# Reading an antibody interface on a CheY-like domain

One arginine stands out on this target, a response regulator CheY-like domain-containing protein from Rhizobium. It projects from a helix and meets both chains of the starting antibody Fv, hydrogen-bonding to one loop while two hydrophobic side chains rest against it. Every structure and every verdict on binding here comes from computation, and none from measurement.

Target sequence: MSDIVDTRAGATKVLVVEDEFFIADELRRKLTAAGLQVLGPVSSNERALDLLEQDRPDVAVLDVHLGEARVTAVAAKLRQLNVPIVLATASLAHELASDPVLAGAVILEKPTDFGLLIETVRRAVK

Starting design: VH: QVQLVQSGAEVKKPGASVKVSCKASGYDFLLSQMHWVRQAPGQGLEWMGYIIAINSNTSYHQNFKDRVTMTRDTSISTAYMELSRLRSDDTAVYYCARFNPLGGGIFAFDIWGQGTTVTVSS VL: DIVMSQSPSSLSASVGDRVTITCKSSQSLYLDDLDKNFLAWYQQKPGKSPKLLIYWASTRASGVPDRFSGSGSGTDFTLTISSLQPEDFATYYCQQVYYLWTFGQGTKLEIK

Numbering runs sequentially along each chain and follows no antibody convention. Each trial alters the current lead, the best design so far.

## Around the target's Pro100 to Ala105 loop

Trial 1. Light-chain Phe38, in CDR-L1, rests against target Pro100. What does F38M do?

Result: The modelled interaction gets weaker. No reliable pose emerges, but a flexible methionine may cover the proline less well than a flat ring does.

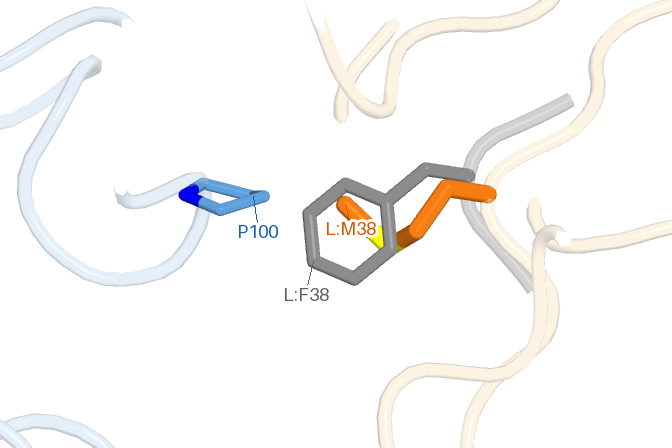
Light-chain F38M beside target Pro100, with the old side chain gray, the new one orange and the target blue. Throughout, dashed lines are the polar contacts of just the one model drawn; only those that persist from model to model count as bonds in the text.

Trial 2. Heavy-chain Phe99, in CDR-H3, lies on target Gly104. How does F99A fare?

Result: The swap is predicted to be harmful. The structure is uncertain, though alanine is probably too short to cover the backbone that glycine leaves exposed.

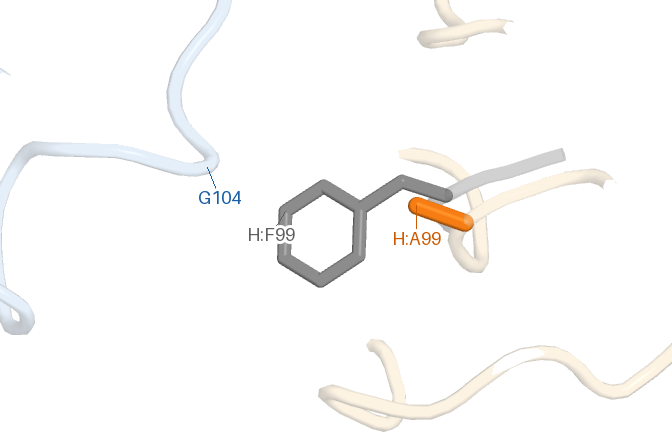
Heavy-chain F99A near target Gly104.

Trial 3. Heavy-chain Ile52, in CDR-H2, touches target Ile107 on a strand. What follows from I52Q?

Result: This variant is predicted to bind more tightly and becomes the current lead. Glutamine keeps the contact and hydrogen-bonds to the backbone of target Ala105. Its amide likely satisfies a polar group that isoleucine cannot.

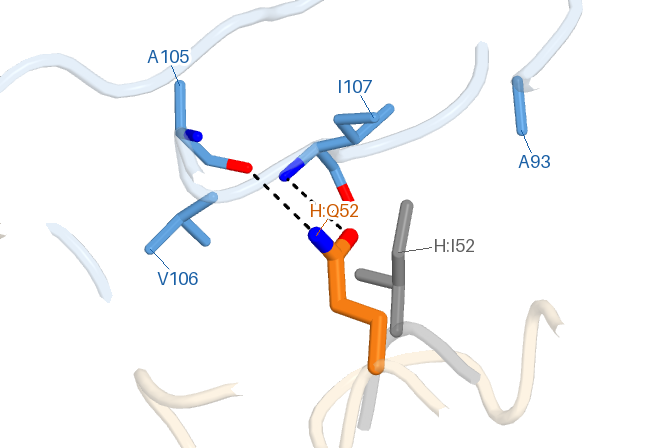
Heavy-chain I52Q among target Ala93, Ala105, Val106 and Ile107.

Trial 4. Light-chain Phe38 still sits on target Pro100. What about F38L?

Result: Leucine is expected to reduce affinity sharply. Again the pose is unreliable, but the losses with two nonaromatic replacements suggest that hydrophobicity alone is insufficient here.

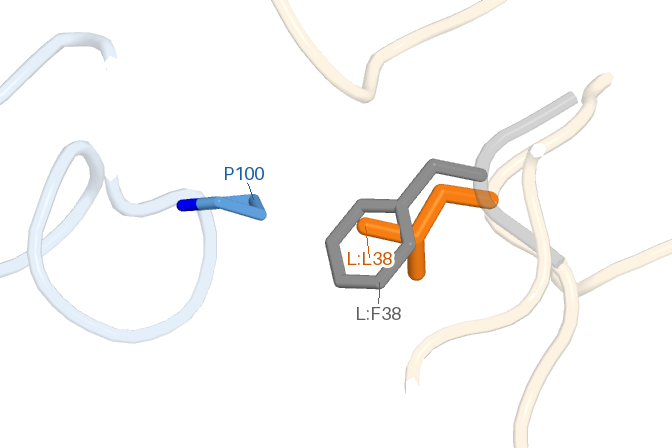
Light-chain F38L beside target Pro100.

## CDR-H3 and the neighbouring binder loops

Trial 5. The backbone of heavy-chain Gly104 hydrogen-bonds to target Asn82. What happens with G104R?

Result: The modelled interaction gets much weaker. Arginine leans on target Asn82 without that bond, perhaps because the loop needs a shape that glycine adopts more easily.

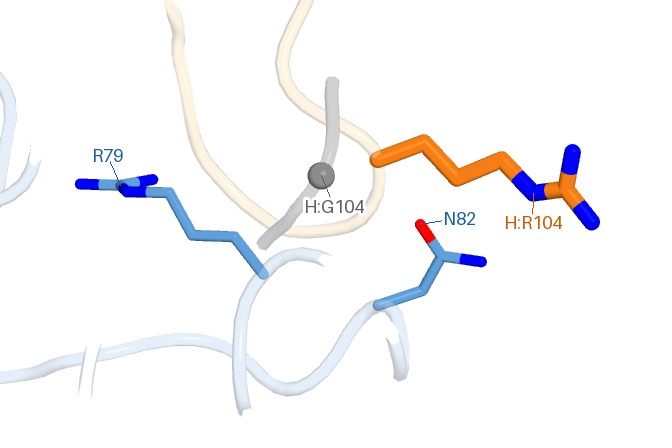
Heavy-chain G104R with target Arg79 and Asn82.

Trial 6. Light-chain Tyr99, in CDR-L3, contacts target Ala97 and Ser98 at a helix end. What does Y99S bring?

Result: Serine is expected to enhance affinity, and it joins heavy-chain I52Q in the current lead. It touches only target Ser98, so the contacts alone do not explain the gain. A smaller residue may let the loop settle more comfortably.

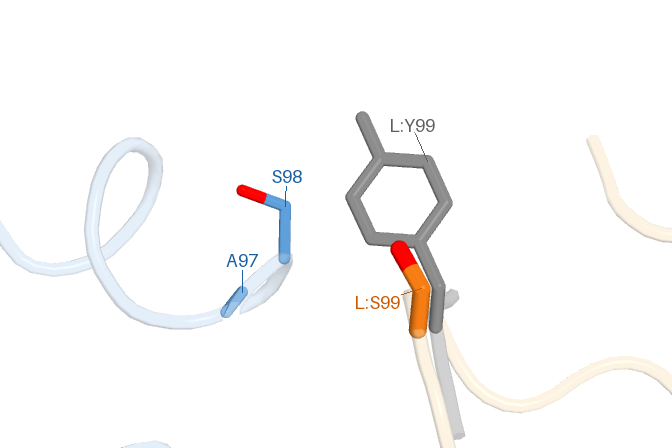
Light-chain Y99S with target Ala97 and Ser98.

Trial 7. Heavy-chain Pro101 presses on target Gly104, and its backbone hydrogen-bonds to target Arg79. How does P101G compare?

Result: The variant is predicted to bind more weakly. The hydrogen bond survives, and heavy-chain Gln52 gains one to the backbone of target Ile107, but the proline's packing is gone. That loss, or added flexibility, may be the cost.

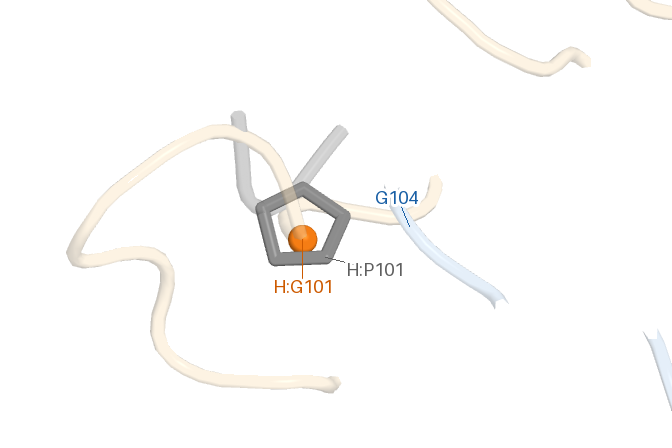
Heavy-chain P101G near target Gly104.

Trial 8. Heavy-chain Gly103 also offers its backbone to target Arg79. Where does G103E lead?

Result: A large drop in affinity is predicted. Glutamate finds no lasting partner, and the backbone bonds from heavy-chain positions 101, 103 and 104 all disappear. The added side chain probably disturbs the whole loop tip.

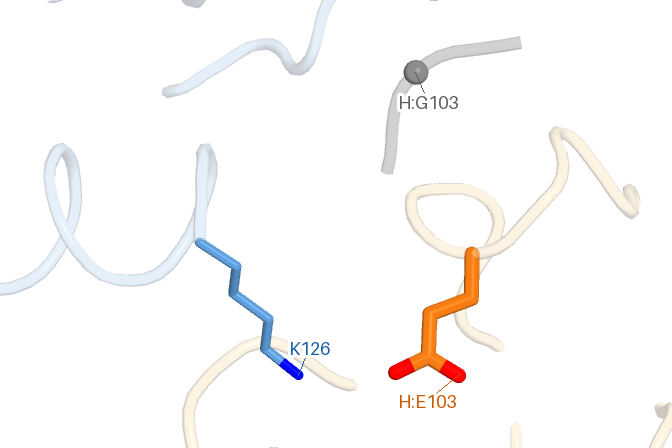
Heavy-chain G103E with target Lys126, the old binder laid onto the new pose.

Trial 9. Heavy-chain Asn57 hydrogen-bonds to target Glu109, while heavy-chain Phe107 lies against target Arg79. What comes of N57Q+F107R?

Result: Together they are predicted to be very harmful. The glutamine keeps the bond, touches target Leu92, Ala93 and Glu109, and bonds to the Ala93 backbone. The new arginine bonds to the backbones of target Pro100 and Ala103. Target Arg79, however, loses both its aromatic neighbour and its bond to heavy-chain Pro101. This may outweigh the gains, though neither swap can be blamed alone.

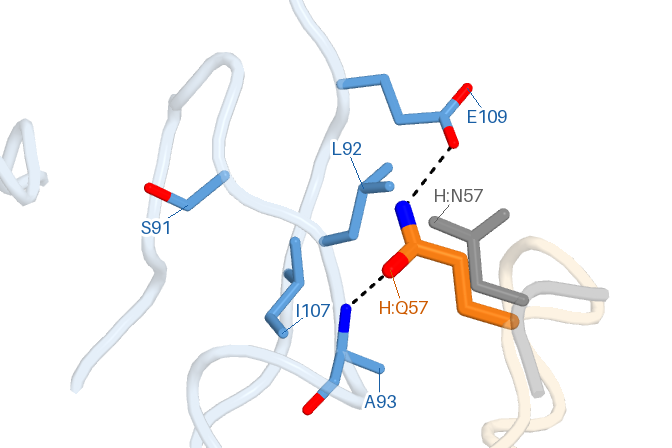
Heavy-chain N57Q among target Ser91, Leu92, Ala93, Ile107 and Glu109.

Trial 10. Light-chain Trp101 spans target Ala97 and Ala103. What is the effect of W101I?

Result: The modelled interaction gets far weaker. Isoleucine makes no consistent contact, presumably lacking the reach to meet these small side chains.

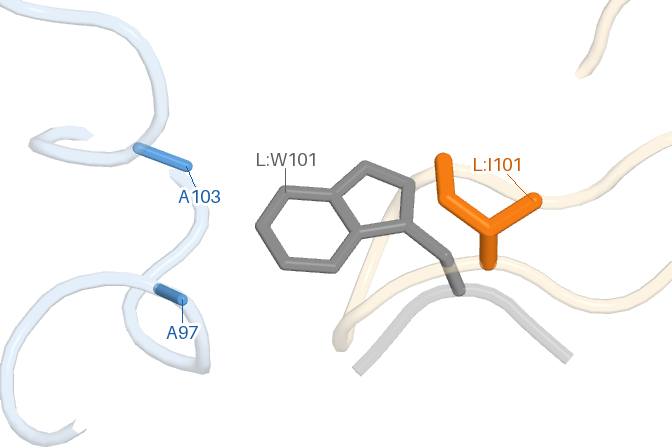
Light-chain W101I with target Ala97 and Ala103.

Trial 11. Heavy-chain Phe107 remains against target Arg79. How does F107W turn out?

Result: Tryptophan is expected to reduce affinity greatly. Without a dependable pose, crowding by the larger ring is only a guess.

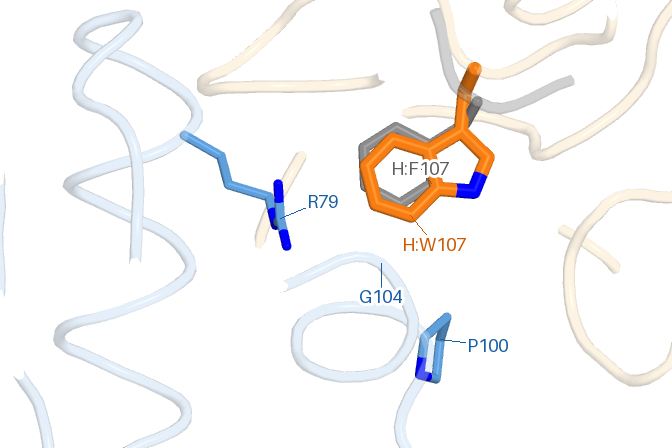
Heavy-chain F107W near target Arg79, Pro100 and Gly104.

Trial 12. Heavy-chain Asn57 bonds to target Glu109, and heavy-chain Pro101 meets target Arg79 and Gly104. What does N57L+P101G do?

Result: The pair is predicted to be helpful, and both swaps enter the current lead. Leucine nestles against target Ala93, Ile107 and Glu109, while glycine keeps the backbone bond to target Arg79. Elsewhere, light-chain Leu100 reaches target His94, and heavy-chain Ile54 leaves target Val106 and Leu108. Since P101G alone set this same lead back, leucine likely supplies the benefit by covering nonpolar surface, although it is never tried without the glycine.

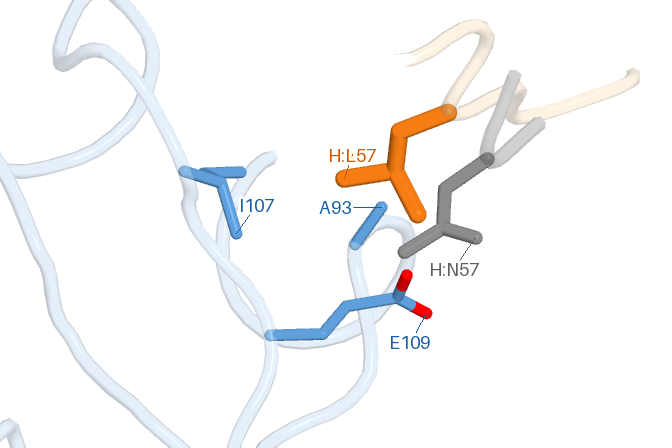
Heavy-chain N57L with target Ala93, Ile107 and Glu109.

Trial 13. Heavy-chain Gly101 bonds to target Arg79, and light-chain Ser99 now both touches target Ser98 and bonds to its backbone. What happens with heavy-chain G101L + light-chain S99N?

Result: This design is predicted to bind much more weakly. Leucine contacts target Gly104 and Val106, but target Arg79 loses its bonds to heavy-chain positions 101 and 103. Asparagine only grazes target Ala97 and Ser98. Either swap could be responsible.

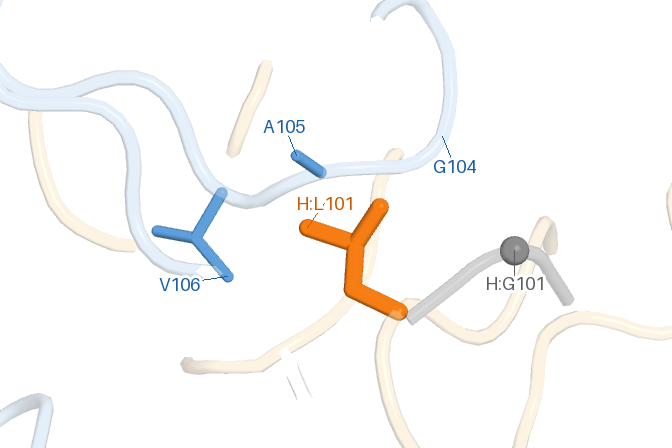
Heavy-chain G101L with target Gly104, Ala105 and Val106, the old binder laid onto the new pose.

Trial 14. Light-chain Tyr98 is another ring on target Pro100. How does Y98L fare?

Result: Predicted affinity falls steeply. Leucine still meets the proline, but light-chain Leu100 loses its contacts with target His94 and Ala97, including a backbone-to-backbone bond. The tyrosine may help hold CDR-L3 in position.

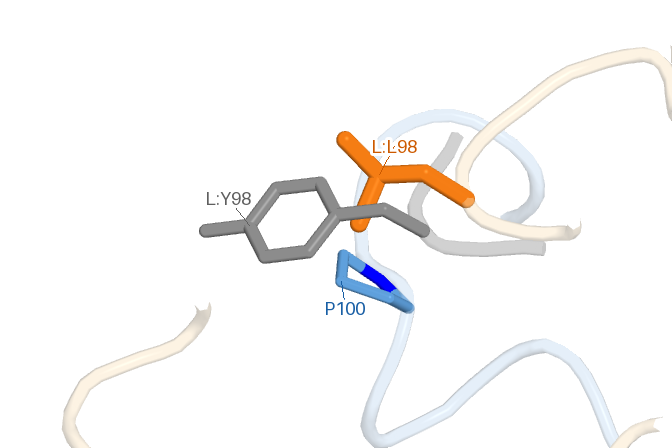
Light-chain Y98L beside target Pro100.

## The target's C-terminal helix

Trial 15. Heavy-chain Leu30, in CDR-H1, leans on target Arg123. What does L30W change?

Result: The swap is predicted to be harmless, with no clear gain, so the current lead stands. Tryptophan spreads over target Leu116, Glu119, Thr120 and Arg123. The contacts do not explain why this wider coverage brings no benefit.

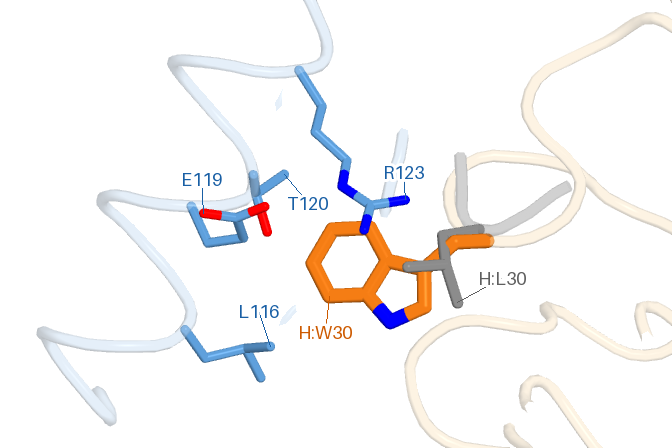
Heavy-chain L30W with target Leu116, Glu119, Thr120 and Arg123.

Trial 16. With heavy-chain Leu30 still on target Arg123, what about L30I?

Result: The modelled interaction is about the same, and leucine stays. Isoleucine keeps the contact, while heavy-chain Leu31 picks up target Thr120. The position seems tolerant of different hydrophobic shapes.

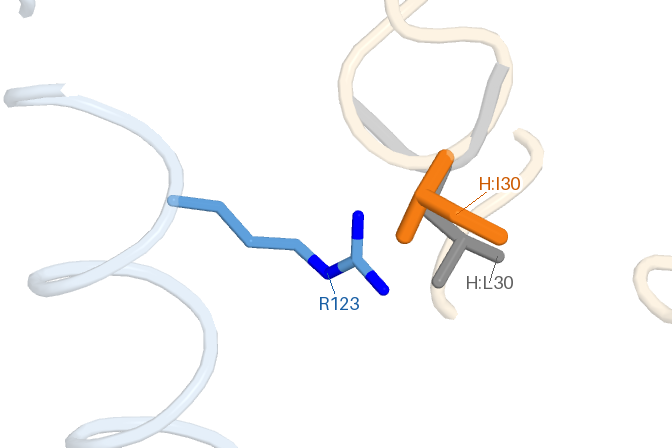
Heavy-chain L30I beside target Arg123.

## Target Gly104 and Ser98

Trial 17. Heavy-chain Phe99 covers target Gly104, and light-chain Ser99 hydrogen-bonds to target Ser98. What follows from heavy-chain F99Q + light-chain S99T?

Result: The combination is expected to reduce affinity severely. Glutamine hardly reaches target Gly104, threonine touches target Ser98 without the bond, and light-chain Leu100 loses its backbone bond to target Ala97. Losing the ring may matter, as F99A suggests, but the two swaps' effects cannot be separated.

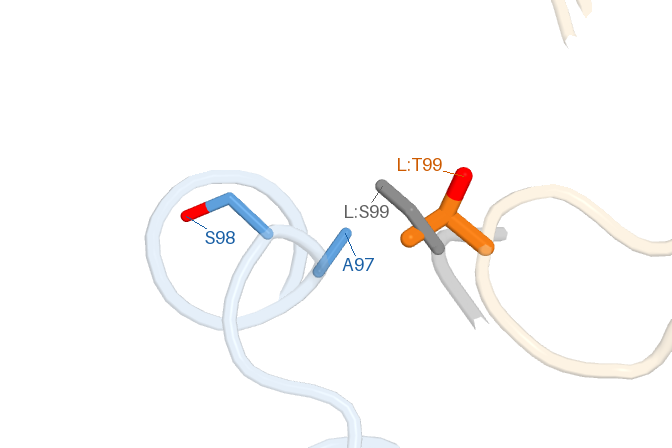
Light-chain S99T with target Ala97 and Ser98.

## The whole interface

The best design comes from trial 12 and carries heavy-chain I52Q+N57L+P101G and light-chain Y99S. Its interface is modelled with confidence, and it is predicted to bind far more tightly than the start.

Final design: VH: QVQLVQSGAEVKKPGASVKVSCKASGYDFLLSQMHWVRQAPGQGLEWMGYIQAINSLTSYHQNFKDRVTMTRDTSISTAYMELSRLRSDDTAVYYCARFNGLGGGIFAFDIWGQGTTVTVSS VL: DIVMSQSPSSLSASVGDRVTITCKSSQSLYLDDLDKNFLAWYQQKPGKSPKLLIYWASTRASGVPDRFSGSGSGTDFTLTISSLQPEDFATYYCQQVYSLWTFGQGTKLEIK

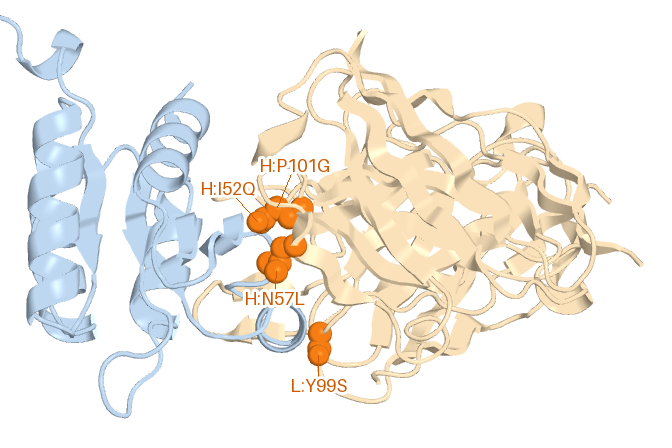
The final complex, with the target pale blue, the binder pale orange and the side chains that differ from the start as orange spheres.

The predictions favor a CDR-H3 that presents its backbone to target Arg79 and Asn82, with glycines at heavy-chain 103 and 104. Glycine at heavy-chain 101 is supported only alongside heavy-chain Leu57. They also favor rings around this centre: heavy-chain Phe99 on target Gly104, heavy-chain Phe107 on target Arg79, light-chain Phe38 and Tyr98 on target Pro100, and light-chain Trp101 on target Ala97.

Near target Ile107, the preferred pairing is a backbone-bonding glutamine at heavy-chain 52 and a nonpolar leucine at heavy-chain 57. A small serine suits light-chain 99, while heavy-chain 30 accepts several hydrophobic residues. The models argue against replacing the central rings with nonaromatic side chains, enlarging heavy-chain Phe107, or putting long, charged residues on the glycine tip of CDR-H3.